Client: How does a nanobody grip a site where greasy leucines lie among charged side chains that prefer water? The target is putative uridine kinase C227.14 from Schizosaccharomyces pombe.

Target sequence: MALQVDAPDVSSYDELYNRAVELLKHQQRVLIGLAGGPGSGKSTLCAILAKAWNERFGSEIVKIIPMDGFHYSLEELDRFDNPEKARALRGAEWTFDADLFYSLVRLMKKITDRELYAPSFDHAIGDPVVDDICVEPKNRILIFEGNYLLLNKPPWSDACKLYDIKAYLPVEHSVARARVAHRHLVSGLCATEEEAIERTDRNDMINLTFVEKNMVTPDIVLQQLRLKTVKTSSL

Starting nanobody: QWQLVESGGGLVQAGGSLRLSCTASGFTFSRYYMGWYRQTAGNEREWVAFITWGGKTTYADSVKGRFTISRDNAKNTVYLQMNSLKPEDTAVYYCAKLGYDEAFDYWGQGTPVTVSS

The two are predicted to dock like this:
């Protein structure tokens, strides 16, 4: 399979595809754990891969399950010992319901002959939406994607034993910092560029470093997408 | 620790109805799939029904149209309404918290259901 991506080397994407297809010869469902820190571009890459693979197969063989749906809700964070800290540091590993995530991975590995559901995250509401993602028997390749999927800490590390393929998308820190700060500004989370950079350094870059220092060895290290800088004359 | 306690089983004539209940404690009930399984002597446990976090339901073909699973998150309780019962529905019925407990042998004591012809 040849992926149409704006990158000079796509051999790692082809390797991921070829390993998944080989496993499909012997099992109904293949689970891919695709990790990358904040600003890695993992969500964009997963969307590109899923589209390309589904088009090639002529069906929705790939389903993406983002870890974002497993955030504790704002109501749940308000029940923490320090709710202000929990909301301020949302995105840190401990602000996700890792036990529920692990339970879902186990369920979807074991039950392949009926519809199952996973939560999503609604950025407009700022909270999870239960039962928003439908996983069907035809979805034979599940790509779980998120910051902490390969974290060497239970129960994340227990989930790693269930992925058929562990993939990691590394990112240079300066690139991650710029991407995340821009996202905070565009989303309206931060009002100024200075505020966005400070928040990125105080939260997201700490989380990136935590992932890099505490992950299990991946099976495949993915090439980073070459993202073109978009400059519009209207801005 | 968390617990699952089944109740509501009993003896019933074919064509009759029973409502099973399962009360949960020790975990955030609303965040998990709940399910019912059943087991006859000498056989493996058989899946009967699932209910998702949001209340979507799925049934085994052998009970579809006759059994209804529901949940009351305020009471931490899941129900199985069993109508048009047949002798082949005779089994011990178990409640399960799915996706977390399947790797461990965590099942309640079950509630026996006997359907006489």

Consultant: It has to cover nonpolar surface without stranding those charges. All structures and binding effects here are computed estimates, untested by experiment. Numbering runs sequentially along each chain, without an antibody scheme.

Client: The starting design has no reliable pose. What do Leu98Glu, Gly99Leu, Asp101Gly and Glu102Asp in CDR3 do?

Consultant: Together they are predicted to be beneficial, and become the baseline. The pose remains uncertain, so contacts cannot explain the gain.

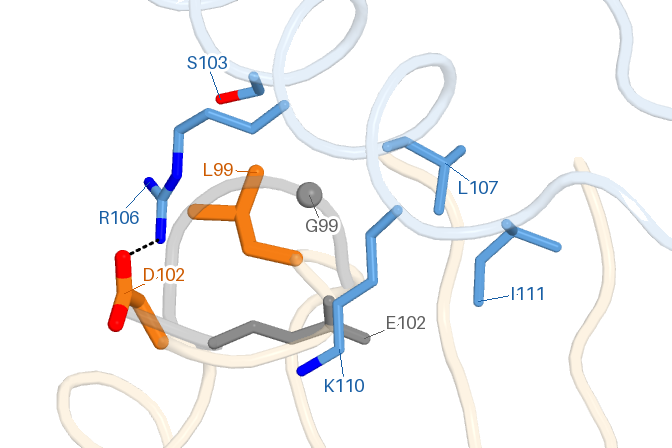
Gly99Leu and Glu102Asp, with old side chains gray, new ones orange, and target Ser103, Arg106, Leu107, Lys110 and Ile111 blue. In every panel, a dashed line is a polar contact in that particular model; the text follows the consensus of the predictions, so the two can differ.

Client: What about Leu99Pro in that loop?

Consultant: Predicted binding is essentially unchanged, so the baseline stays. The proline does have a defined place, against target Ser103, Arg106 and Leu107, but that brings no clear advantage.

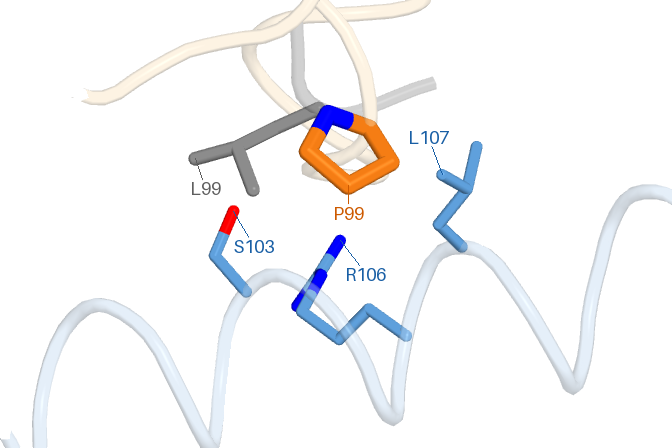
Leu99Pro with target Ser103, Arg106 and Leu107.

Client: And Thr58Ile in CDR2?

Consultant: It is predicted to be neutral and is not kept. The side chain becomes more hydrophobic, but neither version gives a pose firm enough to interpret.

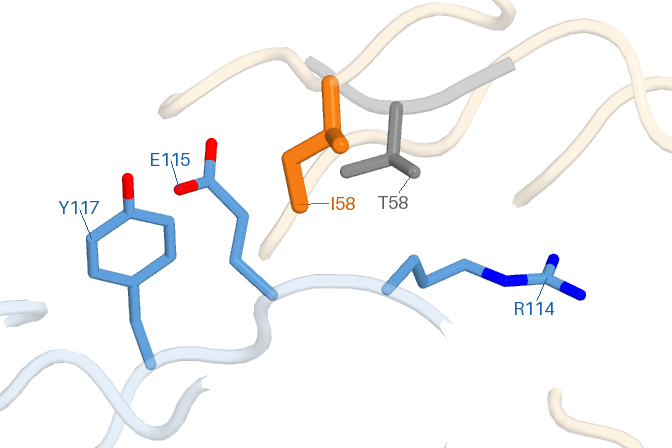
Thr58Ile with target Arg114, Glu115 and Tyr117.

Client: Suppose Thr58Ile and Leu99Pro come together with Tyr100Glu in CDR3?

Consultant: Predicted binding is greatly improved, and all three enter the baseline. A defined pose emerges, with binder Ile58 against target Glu115 and Tyr117, and Pro99 against target Arg106 and Leu107. Glu100 only grazes target Lys110. Since the first two swaps are neutral separately, the gain may come from Tyr100Glu or from the combination.

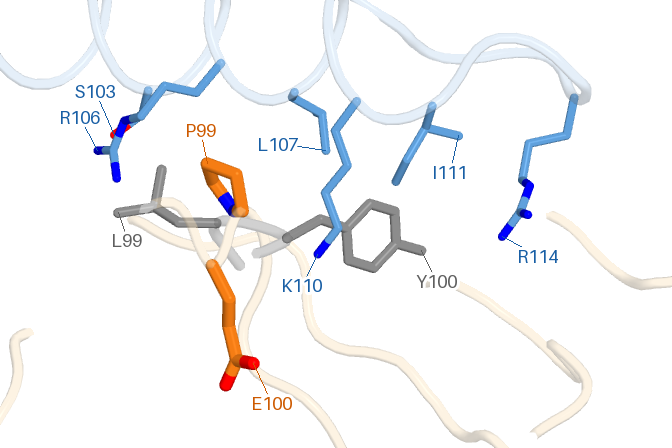
Leu99Pro and Tyr100Glu with target Arg106, Leu107, Lys110 and their neighbors.

Client: How about Ser30Arg in CDR1, with Ile58Gln and Gly101Pro?

Consultant: That round ranks far lower and is dropped. Unlike serine, Arg30 forms salt bridges to target Glu76 and Asp97. Gln58 hydrogen-bonds to the target's Glu115 backbone but gives up Tyr117, and Pro101 brushes target Arg106 and Lys110. Binder Phe50 and Trp53 lose target Ile111 and Phe70, respectively. The new polar contacts may not repay the lost nonpolar packing.

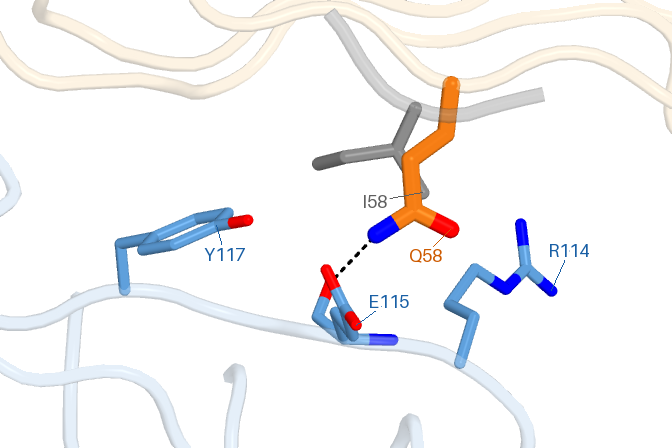
Ile58Gln with target Arg114, Glu115 and Tyr117.

Client: What if Ser30Arg is paired with Ala103Asp in CDR3?

Consultant: The pair is predicted to be harmful, so the baseline holds. Arg30 again pairs with target Glu76, while binder position 103 makes no lasting contact either way. These contacts do not explain the decline.

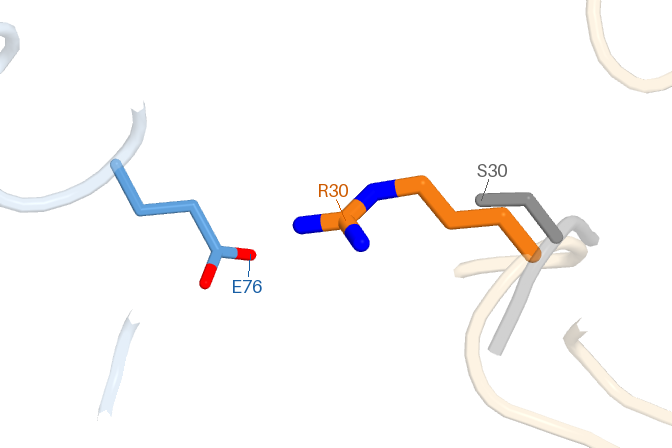
Ser30Arg with target Glu76.

Client: And Ser30Arg with Gly35Ser, also in CDR1, and Glu98Ile?

Consultant: Predicted binding is sharply reduced, and none is kept. Arg30 now sits near target Arg79, a possible repulsion, and Ser35 stays off the interface. Position 98 trades a salt bridge with target Lys110 for packing against Leu107, while binder Trp53 loses target Phe70 and Leu104. No single swap can be blamed.

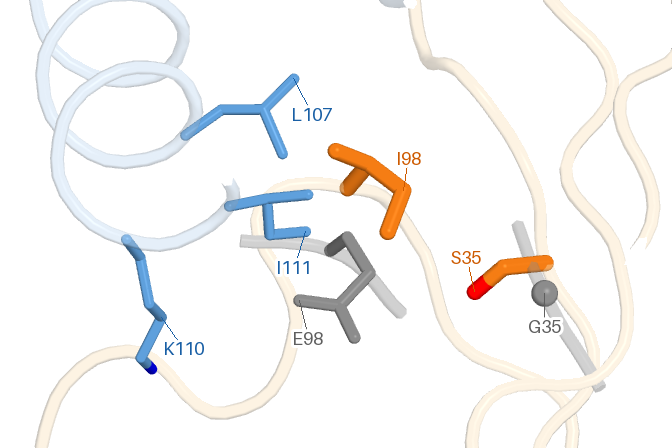
Glu98Ile and Gly35Ser with target Leu107, Lys110 and Ile111.

Client: What does Thr52His in CDR2 do alone?

Consultant: It is predicted to be strongly deleterious, so threonine stays. Thr52 rests against target Tyr117 and hydrogen-bonds to Asp131, whereas with histidine no dependable pose remains. The larger ring probably cannot fit where the small hydroxyl makes its bond.

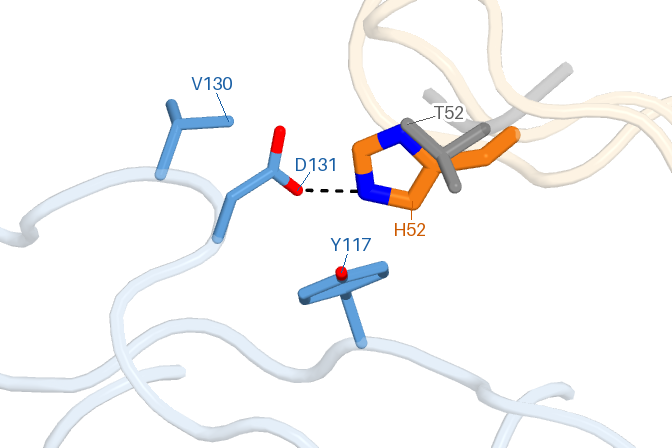
Thr52His with target Tyr117, Val130 and Asp131.

Client: How does Trp53Phe in CDR2 fare with Glu98Ile and Ala103Asp?

Consultant: It ranks slightly higher, and the trio joins the baseline. Phe53 keeps tryptophan's contacts with target Leu100 and Leu104 but loses Phe70. Ile98 forfeits the salt bridge to target Lys110 and only skims Leu107 and Ile111, while Asp103 has no regular partner. Elsewhere, binder Arg31 gains a backbone hydrogen bond with target Ser103, binder Gly54 loses one with target Asp131, and binder Lys97 approaches target Arg106. A smaller ring seems sufficient for the leucines, though the gain cannot be assigned to one swap.

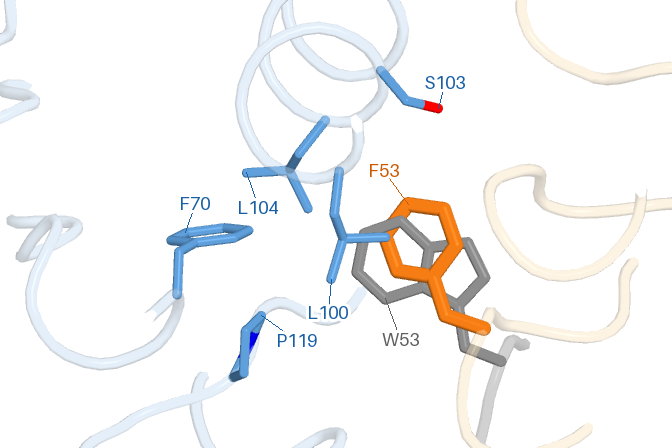
Trp53Phe with target Phe70, Leu100, Ser103, Leu104 and Pro119.

Client: What about Lys97Ala, Asp102Gly and Phe104Tyr in CDR3?

Consultant: They rank far lower and are discarded. Ala97 removes the positive charge near target Arg106, Gly102 loses a faint contact with target Lys110, and position 104 stays unengaged. Despite some new contacts, binder Arg31 loses target Leu100 and Ser103, and Thr52 loses target Tyr117. Changes in CDR3 may therefore disturb how the other loops sit.

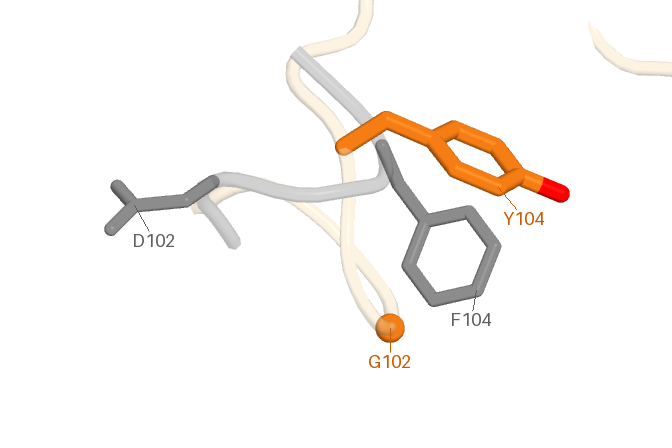
Asp102Gly and Phe104Tyr, with the old binder laid onto the new pose and no target residue near enough to draw.

Client: And Gly101Pro with Asp102Gly?

Consultant: This pair is predicted to be very harmful and is left out. Pro101 gains a glancing contact with target Arg106, and position 102 loses its own with Lys110. Binder Arg31 again exchanges target Leu100 and Ser103 for a salt bridge to Glu76, and Phe50 loses target Leu116. Moving the loop's flexible point may shift the whole binder.

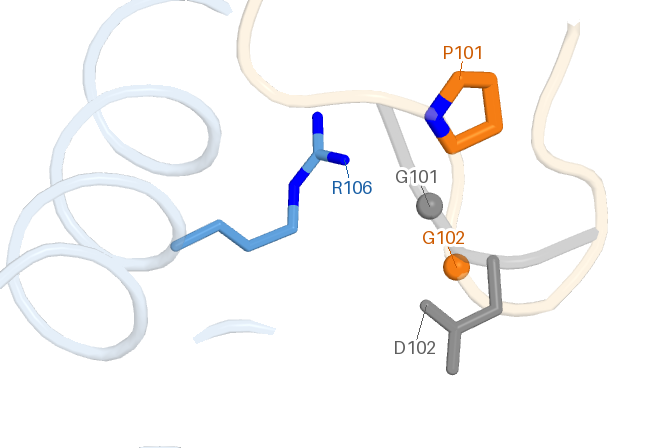
Asp102Gly and Gly101Pro with target Arg106, the old binder superimposed on the new pose.

Client: What happens with Tyr33Leu in CDR1, Thr52Asn and Ile98Trp?

Consultant: Predicted binding is greatly reduced, and the baseline stands. Binder Tyr33 normally lies against target Leu107 and Leu116 and hydrogen-bonds to the Tyr117 backbone. Now the nanobody sits differently: Leu33 meets target Val186 and Ser187, Trp98 meets target His182, Arg183 and Val186, and Asn52 has no stable partner. Losing the hydrogen bonds from positions 33 and 52 plausibly releases the original site, though tryptophan's bulk could contribute.

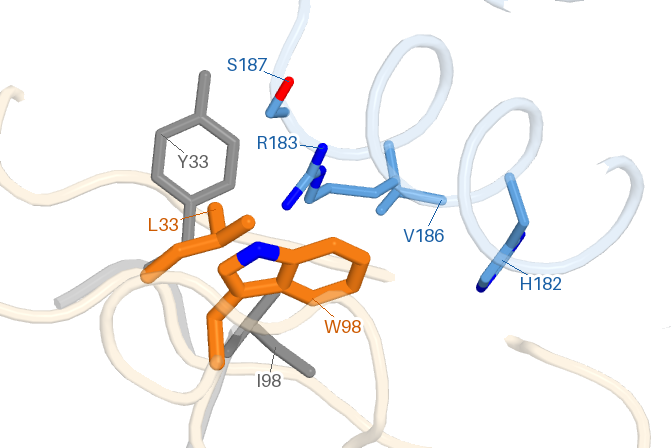
Tyr33Leu and Ile98Trp with target His182, Arg183, Val186 and Ser187, the old binder laid onto the new pose.

Client: What does Gly101Pro do by itself?

Consultant: It is predicted to be deleterious, so glycine remains. Proline adds only a light touch on target Lys110. Binder Glu100 gains a salt bridge to that lysine, but Tyr33 and Thr52 lose packing with target Leu116 and Tyr117, respectively. Glycine may allow a backbone shape that proline forbids. The steeper fall with Asp102Gly included suggests that swap adds a cost.

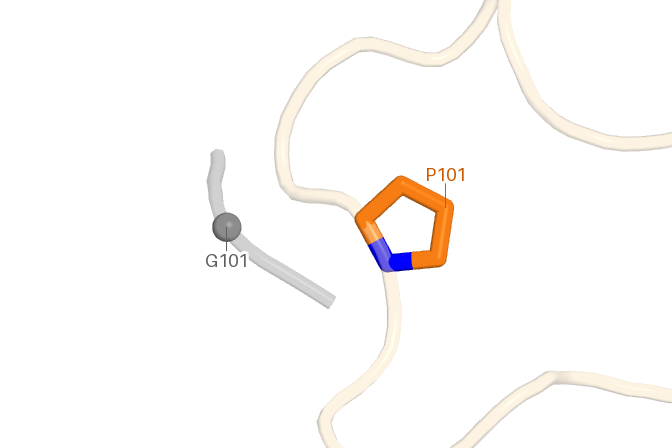
Gly101Pro, with the old binder overlaid on the new pose and no target residue near enough to draw.

Client: And Lys97Ala alone?

Consultant: It ranks far lower, and lysine is retained. Removing a positive charge beside target Arg106 might seem attractive, but alanine makes no lasting contact. Although the binder gains contacts elsewhere, its Arg31, Thr52 and Pro99 lose packing with target Leu100, Tyr117 and Leu107, respectively. Lys97 may support the loop's shape, outweighing any repulsion.

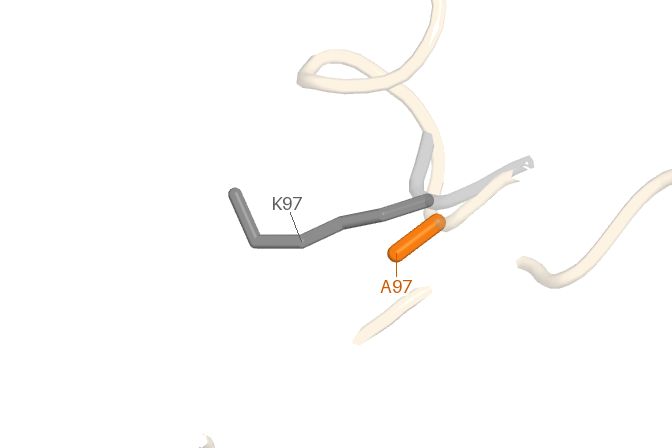
Lys97Ala, with no target residue close enough to show.

Client: Which design is best overall?

Consultant: The baseline from round nine, which ranks far above the start and has a confidently predicted interface. It carries Trp53Phe, Thr58Ile, Leu98Ile, Gly99Pro, Tyr100Glu, Asp101Gly, Glu102Asp and Ala103Asp.

Its sequence: QWQLVESGGGLVQAGGSLRLSCTASGFTFSRYYMGWYRQTAGNEREWVAFITFGGKTIYADSVKGRFTISRDNAKNTVYLQMNSLKPEDTAVYYCAKIPEGDDFDYWGQGTPVTVSS

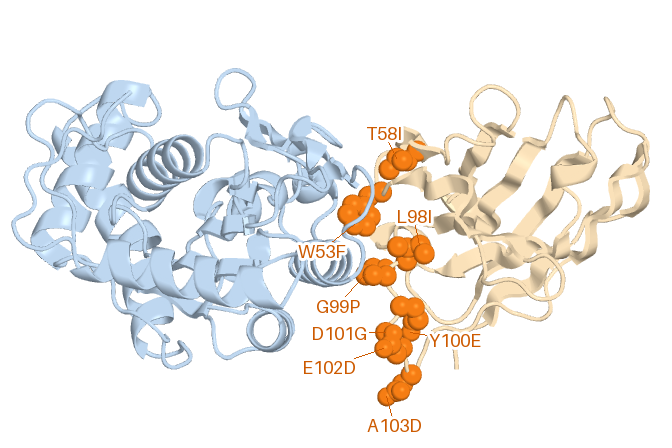
The final complex, with the target pale blue, the binder pale orange and side chains that differ from the start as orange spheres.

Client: So what does this target want from a binder?

Consultant: The predictions favor aromatic and nonpolar side chains over its hydrophobic patch: binder Phe53 on target Leu100 and Leu104, Tyr33 on Leu107 and Leu116, Phe50 on Ile111 and Leu116, Ile58 on Tyr117, and Pro99 along Arg106, Leu107 and Lys110. Binder Trp47 and Lys56 extend the cover to target Arg114 and Tyr117. Well-placed polar groups complete the fit: a small hydroxyl at binder position 52 for target Asp131, Tyr33 for the target's Tyr117 backbone, and Arg31 for target Asp97.

They also favor keeping Lys97, Gly101 and probably Asp102 in CDR3, although these offer the target little directly. They disfavor bulk at 52, proline at 101 and alanine at 97, and every combination containing Arg30 ranks lower. In these models, an extra salt bridge at the rim does not make up for disturbed packing at the center.